# Shaping an antibody against a PqqD family protein

The target is a small PqqD family protein from Bacteroidales, or possibly one domain of it. The binding site spans helices, neighbouring strands and loops.

Target sequence: MRIKEGFKMRTLGNEFIIVGEGLAQVNFNKMISLNHTAAYLWQEVFGKEFTNADLVKLLLDKYEVTEEVATADVDNLVKKWIEAGLVEE

Starting antibody Fv: VH: EVQLVESGGGLVQPGGSLRLSCAASGFTFRSYNIHWVRQSPGKGLEWVARIKPRRGTTRYADSVKGRFTISADTSKNTAYLQMNSLRAEDTAIYYCSREYHGYIAGLDYWGQGTLVTVSS VL: DIQMTQSPILLSASVGDRVTITCRASQDILPFLAWYQQRTNGSPRLLIYSAYDLQSGVPSRFSGSRSGTDFTLTISSLQPEDEADYYCQQYYSLPWTFGAGTKVEIK

Co-folded model of the target and the binder:
Amino acid sequence: MRIKEGFKMRTLGNEFIIVGEGLAQVNFNKMISLNHTAAYLWQEVFGKEFTNADLVKLLLDKYEVTEEVATADVDNLVKKWIEAGLVEE
Amino acid sequence: EVQLVESGGGLVQPGGSLRLSCAASGFTFRSYNIHWVRQSPGKGLEWVARIKPRRGTTRYADSVKGRFTISADTSKNTAYLQMNSLRAEDTAIYYCSREYHGYIAGLDYWGQGTLVTVSS
Amino acid sequence: DIQMTQSPILLSASVGDRVTITCRASQDILPFLAWYQQRTNGSPRLLIYSAYDLQSGVPSRFSGSRSGTDFTLTISSLQPEDEADYYCQQYYSLPWTFGAGTKVEIK
């Protein structure tokens, strides 16, 4: 999968939001917020093809978390990105 | 109380070896990443190596890769830095430090340091 | 490797002054930045993590902020015990890298 073009990550205070640019911005008023970990994953995979396994590997290298926790968190995050229309297959 | 205590520093000739120890207490050792960071007048603070004791995985700075080995013995709550083929530029105070566990990364506790001097 | 450029190298201030130290990253590190204090003959002590967050036990006069790749440590009212060297550090990616440090002196 890949993050769709036209979405940018912006800072709001010490949090991150995903906003659409151009036509996507005009047609969608909802902001998608990311915590620091989700923002890290977004920045690492932006402009690249990736899988859920790629995101899990990034978390396991960066943090001290179990594979079970990282897998569950990635599954939930990717589901959210798909439902929000942020990624393409 | 979280404590990290380094030992094993000393004077050694170029090409020599030393083994540093980092004795940990006051926390679940296996659940935290351990780092070695060194400090010298010429280079300041320099990250050296990391071990994830739960997984046994390691990472190294390019300047020490192939010469230094980080390890951990979870039964002794101790991390080690085996330093081989030492050079004058390895002269520094060596700190061990604990990284947060979970989704926070950063060095929240540091030991007192142990001095390594590499000189003829 | 990510370079951290810290300024000023030396800062001389009076008790009660507002002190600001800056650090610039050579690339976007998000808020994955820490600030450390090191007193003479002491070890580094974590003050701020995640650019903004105060470590437990650190006085509330310390604060951090971020604007893009520019990061700031602020001491709102300098105290005598704040005389130390201060370092920023990125932990976005390995190798982790530190600024060269700022010496804060009480004049």

Every structure and outcome here is computed, not measured. Numbering runs sequentially along each chain. Antibody residues are marked VH or VL, and unmarked residues belong to the target.

Initially, VH sits mainly against the stretch from Leu59 to Val65, while VL covers Phe16 and the helix from His36 to Glu44. Each round applies mutations to the incumbent, the best design so far. They arrive in pairs, so neither can claim an outcome alone.

## Round 1

Q: Would you expect VH A105P and VL P31V to help the antibody engage its target?

A: Yes, they should help, and both are kept. VH Pro105 in CDR-H3 rests against Tyr63, as alanine does. VL Val31 in CDR-L1 inherits the packing on Phe16 and His36, while framework VL Arg66 loses touch with Phe16. The contacts don't explain the gain, though moving prolines may adjust both loops favorably.

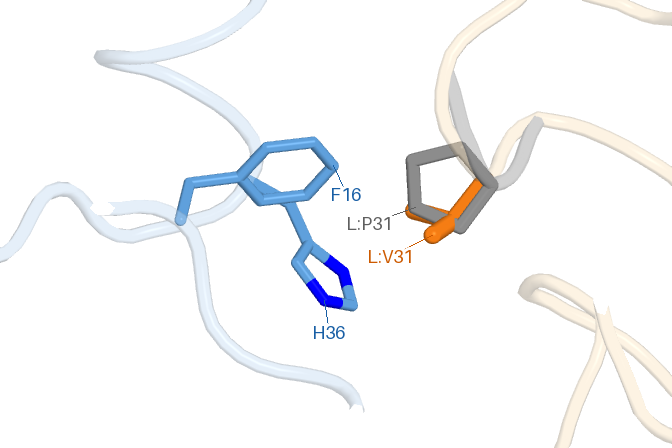
VL P31V beside Phe16 and His36, with the old side chain gray, the new one orange and target residues blue. These views use one predicted model apiece and draw its polar contacts as dashes; the text goes by what most predictions agree on, which may be fewer bonds.

## Round 2

Q: What do you predict VL L30I and VL Y92N do to engagement?

A: They probably weaken it greatly, and the model cannot place the variant reliably. In the incumbent, VL Leu30 nestles among Met9, Phe16, Ala39 and Gln43. VL Tyr92 in CDR-L3 lies against Tyr40 and hydrogen-bonds to Gln43 and Glu44. Isoleucine branches closer to the backbone and asparagine lacks the ring, so either could spoil the fit.

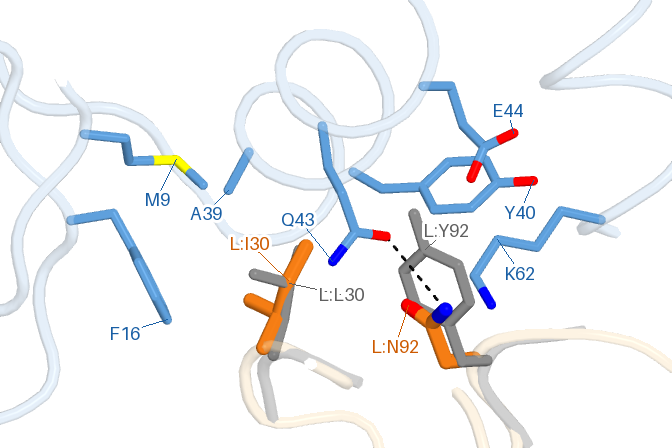
VL L30I and VL Y92N with Met9, Phe16, Ala39, Tyr40, Gln43, Glu44 and Lys62.

## Round 3

Q: Would a variant with VH E99H and VL S93Q outcompete the incumbent?

A: No, it is predicted to lose. Both original CDR3 residues only graze Lys62. VH His99 still does, while VL Gln93 finds no lasting partner. Elsewhere, VH Arg54 loses its salt bridge to Glu64, and VL Tyr92 stops packing on Gln43. Removing a negative charge near Lys62 may contribute.

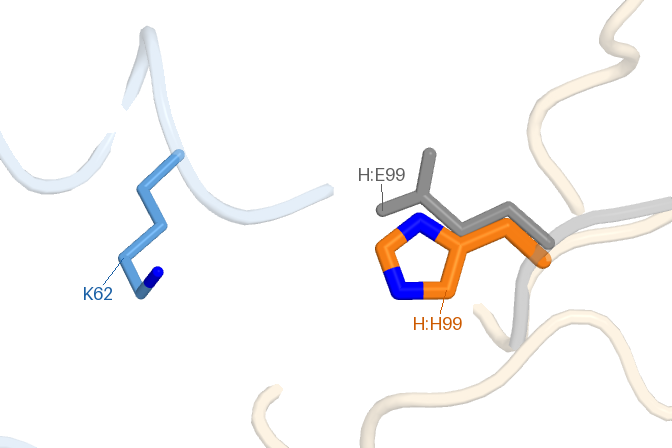
VH E99H beside Lys62.

## Round 4

Q: Would swapping in VH H101N and VL V31P improve our hit?

A: No, the prediction is a major setback. VH Asn101 in CDR-H3 keeps histidine's contact with Glu64, and the restored VL Pro31 still meets Phe16 and His36. VH Arg50 loses its salt bridge to Asp61, but these contacts hardly explain so large a drop.

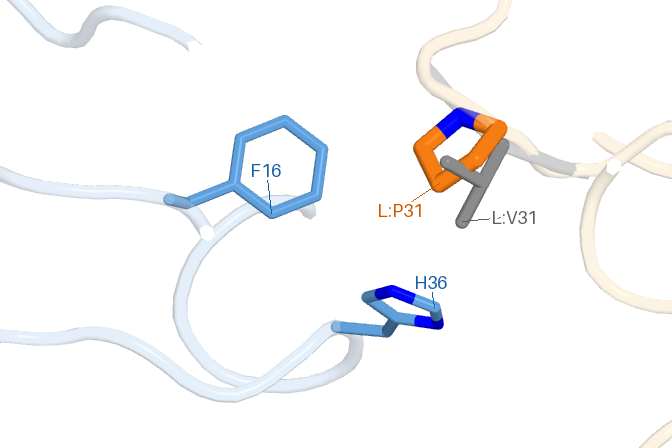
VL V31P beside Phe16 and His36.

## Round 5

Q: How does a variant with VH S31N and VH K52M bind, compared with the incumbent?

A: It is predicted to bind more tightly, and it takes over. VH position 31 in CDR-H1 skims Glu64 either way. In CDR-H2, VH Lys52 hydrogen-bonds to the Leu60 and Tyr63 backbones and forms a salt bridge with Glu64, whereas methionine only brushes Leu60, Asp61 and Tyr63. Perhaps lysine's bonds fail to repay the cost of stripping water from its charge.

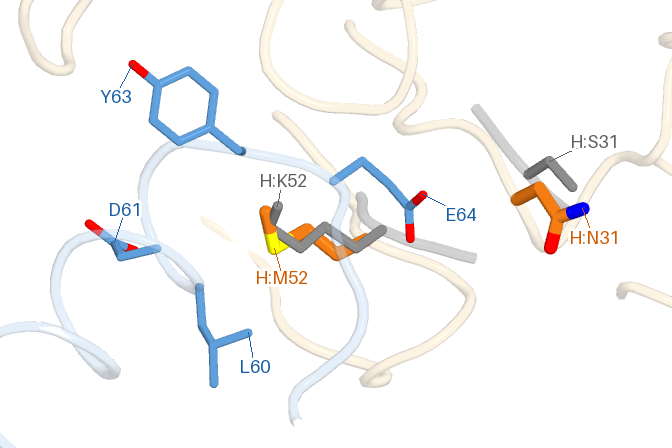
VH K52M and VH S31N near Leu60, Asp61, Tyr63 and Glu64.

## Round 6

Q: Are VH Y32D and VL L30F likely to hurt the interaction?

A: Yes, they likely hurt it badly, and no dependable pose emerges. VH Tyr32 in CDR-H1 has no consistent target contact, though aspartate would add negative charge near an acidic surface. VL Leu30 fits against Phe16, Ala39, Tyr40 and Gln43, where a rigid ring may be too bulky.

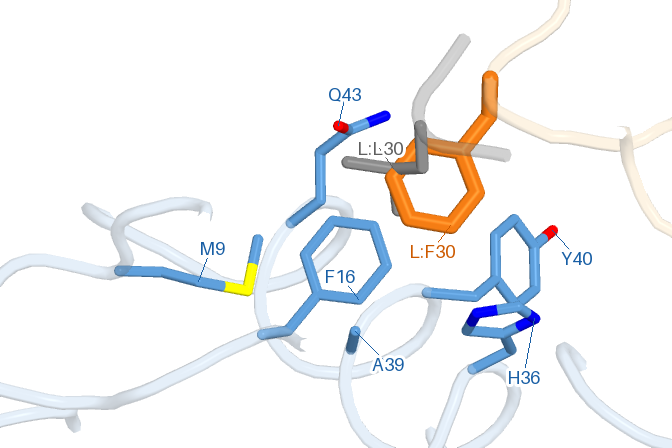
VL L30F among Met9, Phe16, His36, Ala39, Tyr40 and Gln43.

## Round 7

Q: Should VH Y103N and VL D28Y help engagement?

A: No, they should hinder it severely. VH Tyr103 in CDR-H3 packs against Thr37, Leu59, Tyr63, Val65 and Asp73, also hydrogen-bonding to the last. Asparagine just reaches Tyr63, probably leaving that largely nonpolar pocket empty. VL Tyr28 in CDR-L1 retains aspartate's backbone bond to Gln43 but not its packing.

Despite some new contacts elsewhere, Glu64 loses its packing with VH Asn33, its salt bridge to VH Arg54 and its backbone bond to VH Gly102.

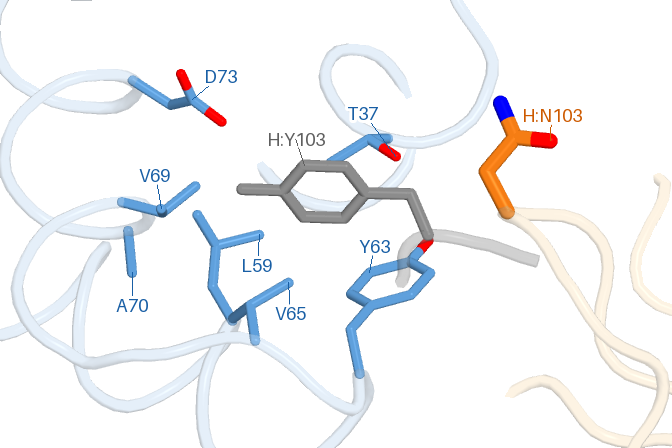
VH Y103N amid Thr37, Leu59, Tyr63, Val65 and Asp73.

## Round 8

Q: What consequence do you predict for VH R54L and VL L30P?

A: Probably far weaker engagement, with the binding position left uncertain. VH Arg54 in CDR-H2 pairs with Glu64 and leans on Thr66, and leucine cannot supply its charge. Proline at VL position 30 shortens the side chain facing Phe16 and Tyr40 and may distort CDR-L1.

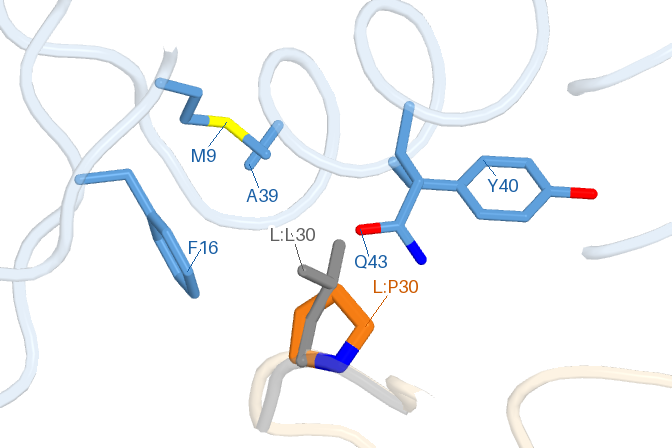
VL L30P, laid onto the earlier design's pose, near Met9, Phe16, Ala39, Tyr40 and Gln43.

## Round 9

Q: Would the VH P53I and VH D108A variant beat the incumbent for the target?

A: Yes, plausibly it would, and it becomes the incumbent. Neither position, in CDR-H2 and CDR-H3 respectively, holds a steady target contact before or after. VH Tyr103 even loses its packing on Asp73. The contacts leave the gain unexplained, although altered loop shape or reduced negative charge could matter.

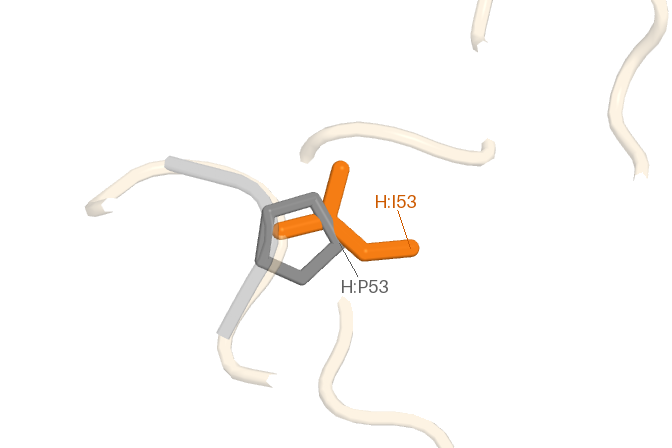
VH P53I, with no target residue close enough to draw.

## Round 10

Q: Would switching to VH I104F and VL F32L give a better hit?

A: No, a large setback is expected. VH position 104 in CDR-H3 grazes Tyr63 with either residue. VL Phe32 in CDR-L1 sits against His36, Tyr40 and Lys62, but leucine only skims the latter two. This surface may need a broad, flat ring.

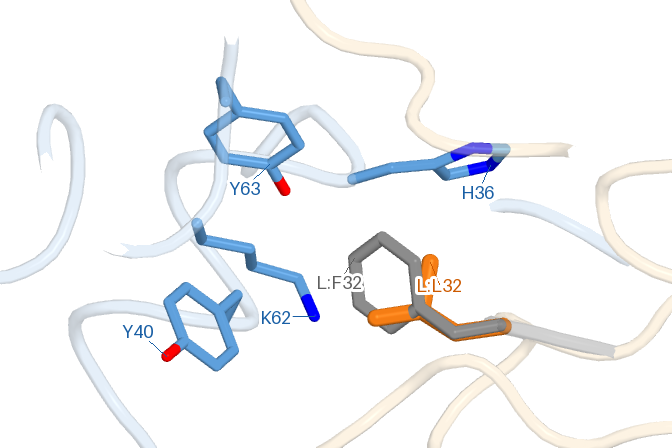
VL F32L near His36, Tyr40, Lys62 and Tyr63.

## Round 11

Q: How does binding with VH G102P and VL F32Y compare with the incumbent's?

A: It is modelled as weaker. VH Pro102 in CDR-H3 keeps glycine's backbone bond to Glu64 and adds packing there. VL Tyr32 retains Tyr40 and Lys62, trading packing on His36 for hydrogen bonds to the His36 backbone and to Tyr63. However, VH Asn33 slips off Glu64, and VH Tyr103 off Thr37. The new contacts may come at the expense of their neighbours' fit.

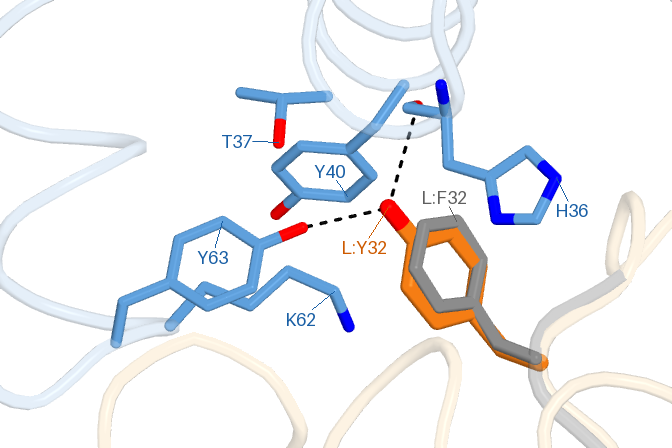
VL F32Y with His36, Thr37, Tyr40, Lys62 and Tyr63.

## Round 12

Q: Is the interaction likely to suffer from VH Y32F and VL Y92Q?

A: Yes, it likely suffers greatly. VH position 32 stays at the fringe of Glu64. VL Gln92 preserves tyrosine's hydrogen bonds to Gln43, Glu44 and Lys62, yet gives up its packing on Tyr40, Gln43 and Glu44. Together with round 2, this suggests that polar groups cannot replace the ring.

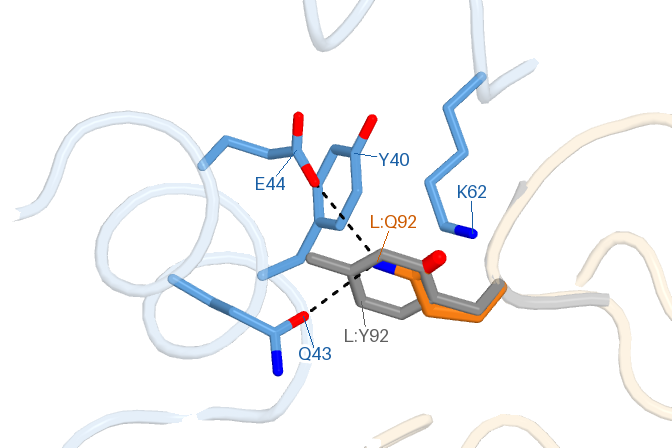
VL Y92Q beside Tyr40, Gln43, Glu44 and Lys62.

## Round 13

Q: Would you expect VH I104E and VL S93H to aid engagement?

A: Yes, they should, and both carry forward. VH Glu104, like isoleucine, makes only glancing contact with Tyr63. VL His93 exchanges serine's faint touch on Lys62 for a hydrogen bond to Glu44, and VH Tyr103 regains its packing on Asp73. Histidine may present a donor to Glu44 in a way that glutamine in round 3 does not.

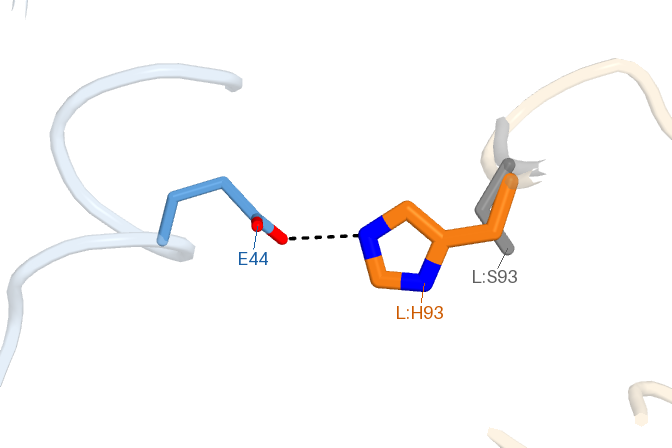
VL S93H beside Glu44.

## Round 14

Q: What is your prediction for VH R50S and VL L30P?

A: Engagement is probably much weaker, and the model settles on no trustworthy pose. VH Arg50 in CDR-H2 hydrogen-bonds to the Asp61 backbone, likely beyond serine's reach. Proline again replaces VL Leu30, which contacts Met9, Phe16, Ala39, Tyr40 and Gln43. Every variant lacking that leucine has an uncertain pose, pointing to a shape-sensitive spot.

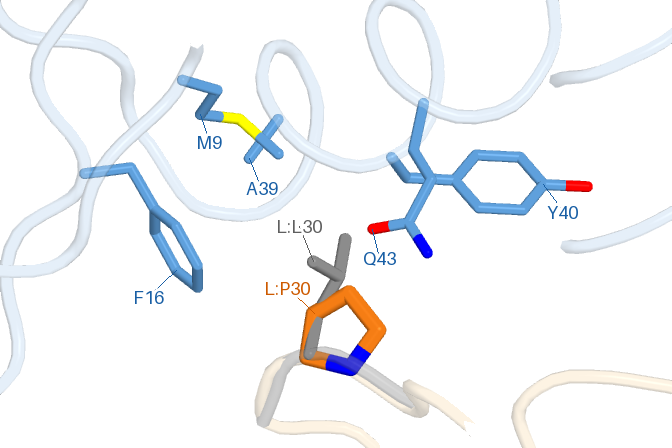
VL L30P near Met9, Phe16, Ala39, Tyr40 and Gln43.

## Round 15

Q: Would a variant carrying VL D28L and VL S50L outcompete the incumbent?

A: No, it would plausibly lose. VL Leu28 keeps the backbone bond to Gln43 but drops aspartate's packing, just as tyrosine does in round 7. In CDR-L2, VL Leu50 presses against His36, which serine only brushes, while VL Val31 loses that contact. One nonpolar group may simply displace another.

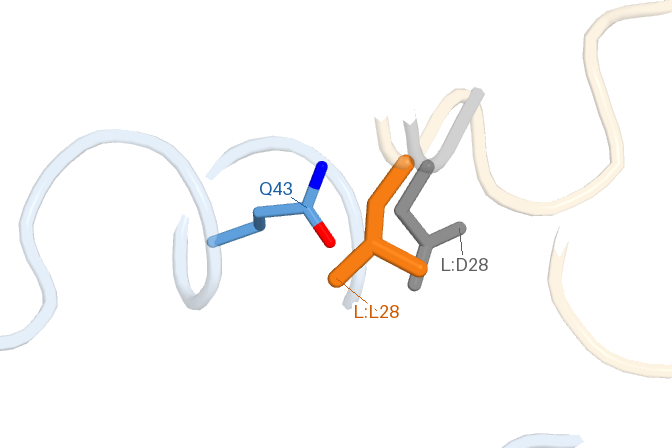
VL D28L beside Gln43.

## The resulting design

The best design comes from round 13. It carries VH S31N, K52M, P53I, I104E, A105P and D108A, plus VL P31V and S93H. It is predicted to bind far better than the starting antibody, with a confidently modelled interface.

Final sequence: VH: EVQLVESGGGLVQPGGSLRLSCAASGFTFRNYNIHWVRQSPGKGLEWVARIMIRRGTTRYADSVKGRFTISADTSKNTAYLQMNSLRAEDTAIYYCSREYHGYEPGLAYWGQGTLVTVSS VL: DIQMTQSPILLSASVGDRVTITCRASQDILVFLAWYQQRTNGSPRLLIYSAYDLQSGVPSRFSGSRSGTDFTLTISSLQPEDEADYYCQQYYHLPWTFGAGTKVEIK

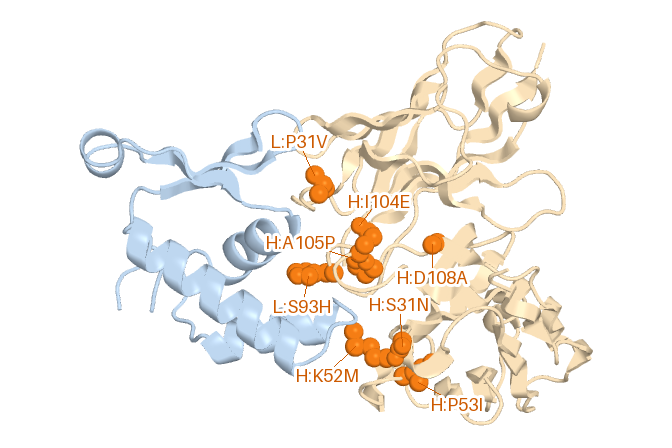
The final complex, with the target pale blue, the antibody pale orange and side chains that differ from the start as orange spheres.

## What this target wants

The predictions favor well-fitted nonpolar and aromatic side chains at the core. VH Tyr103 fills the pocket by Leu59, Tyr63 and Val65 while bonding to Asp73. VL Leu30 and Val31 cover Phe16, and the rings of VL Phe32 and Tyr92 meet Tyr40.

Around that core, the preferred designs offer hydrogen-bond donors to acidic residues: VH Arg54 to Glu64, VH Arg50 to the Asp61 backbone, and VL His93 to Glu44. They also keep VH Gly102 against Glu64 and VL Asp28 against Gln43. Not every charge appears necessary, since VH position 52 accepts methionine.

With the caveat that every mutation has a partner, the predictions argue against replacing VL Leu30, shrinking the interface aromatics, or adding contacts that unseat existing ones.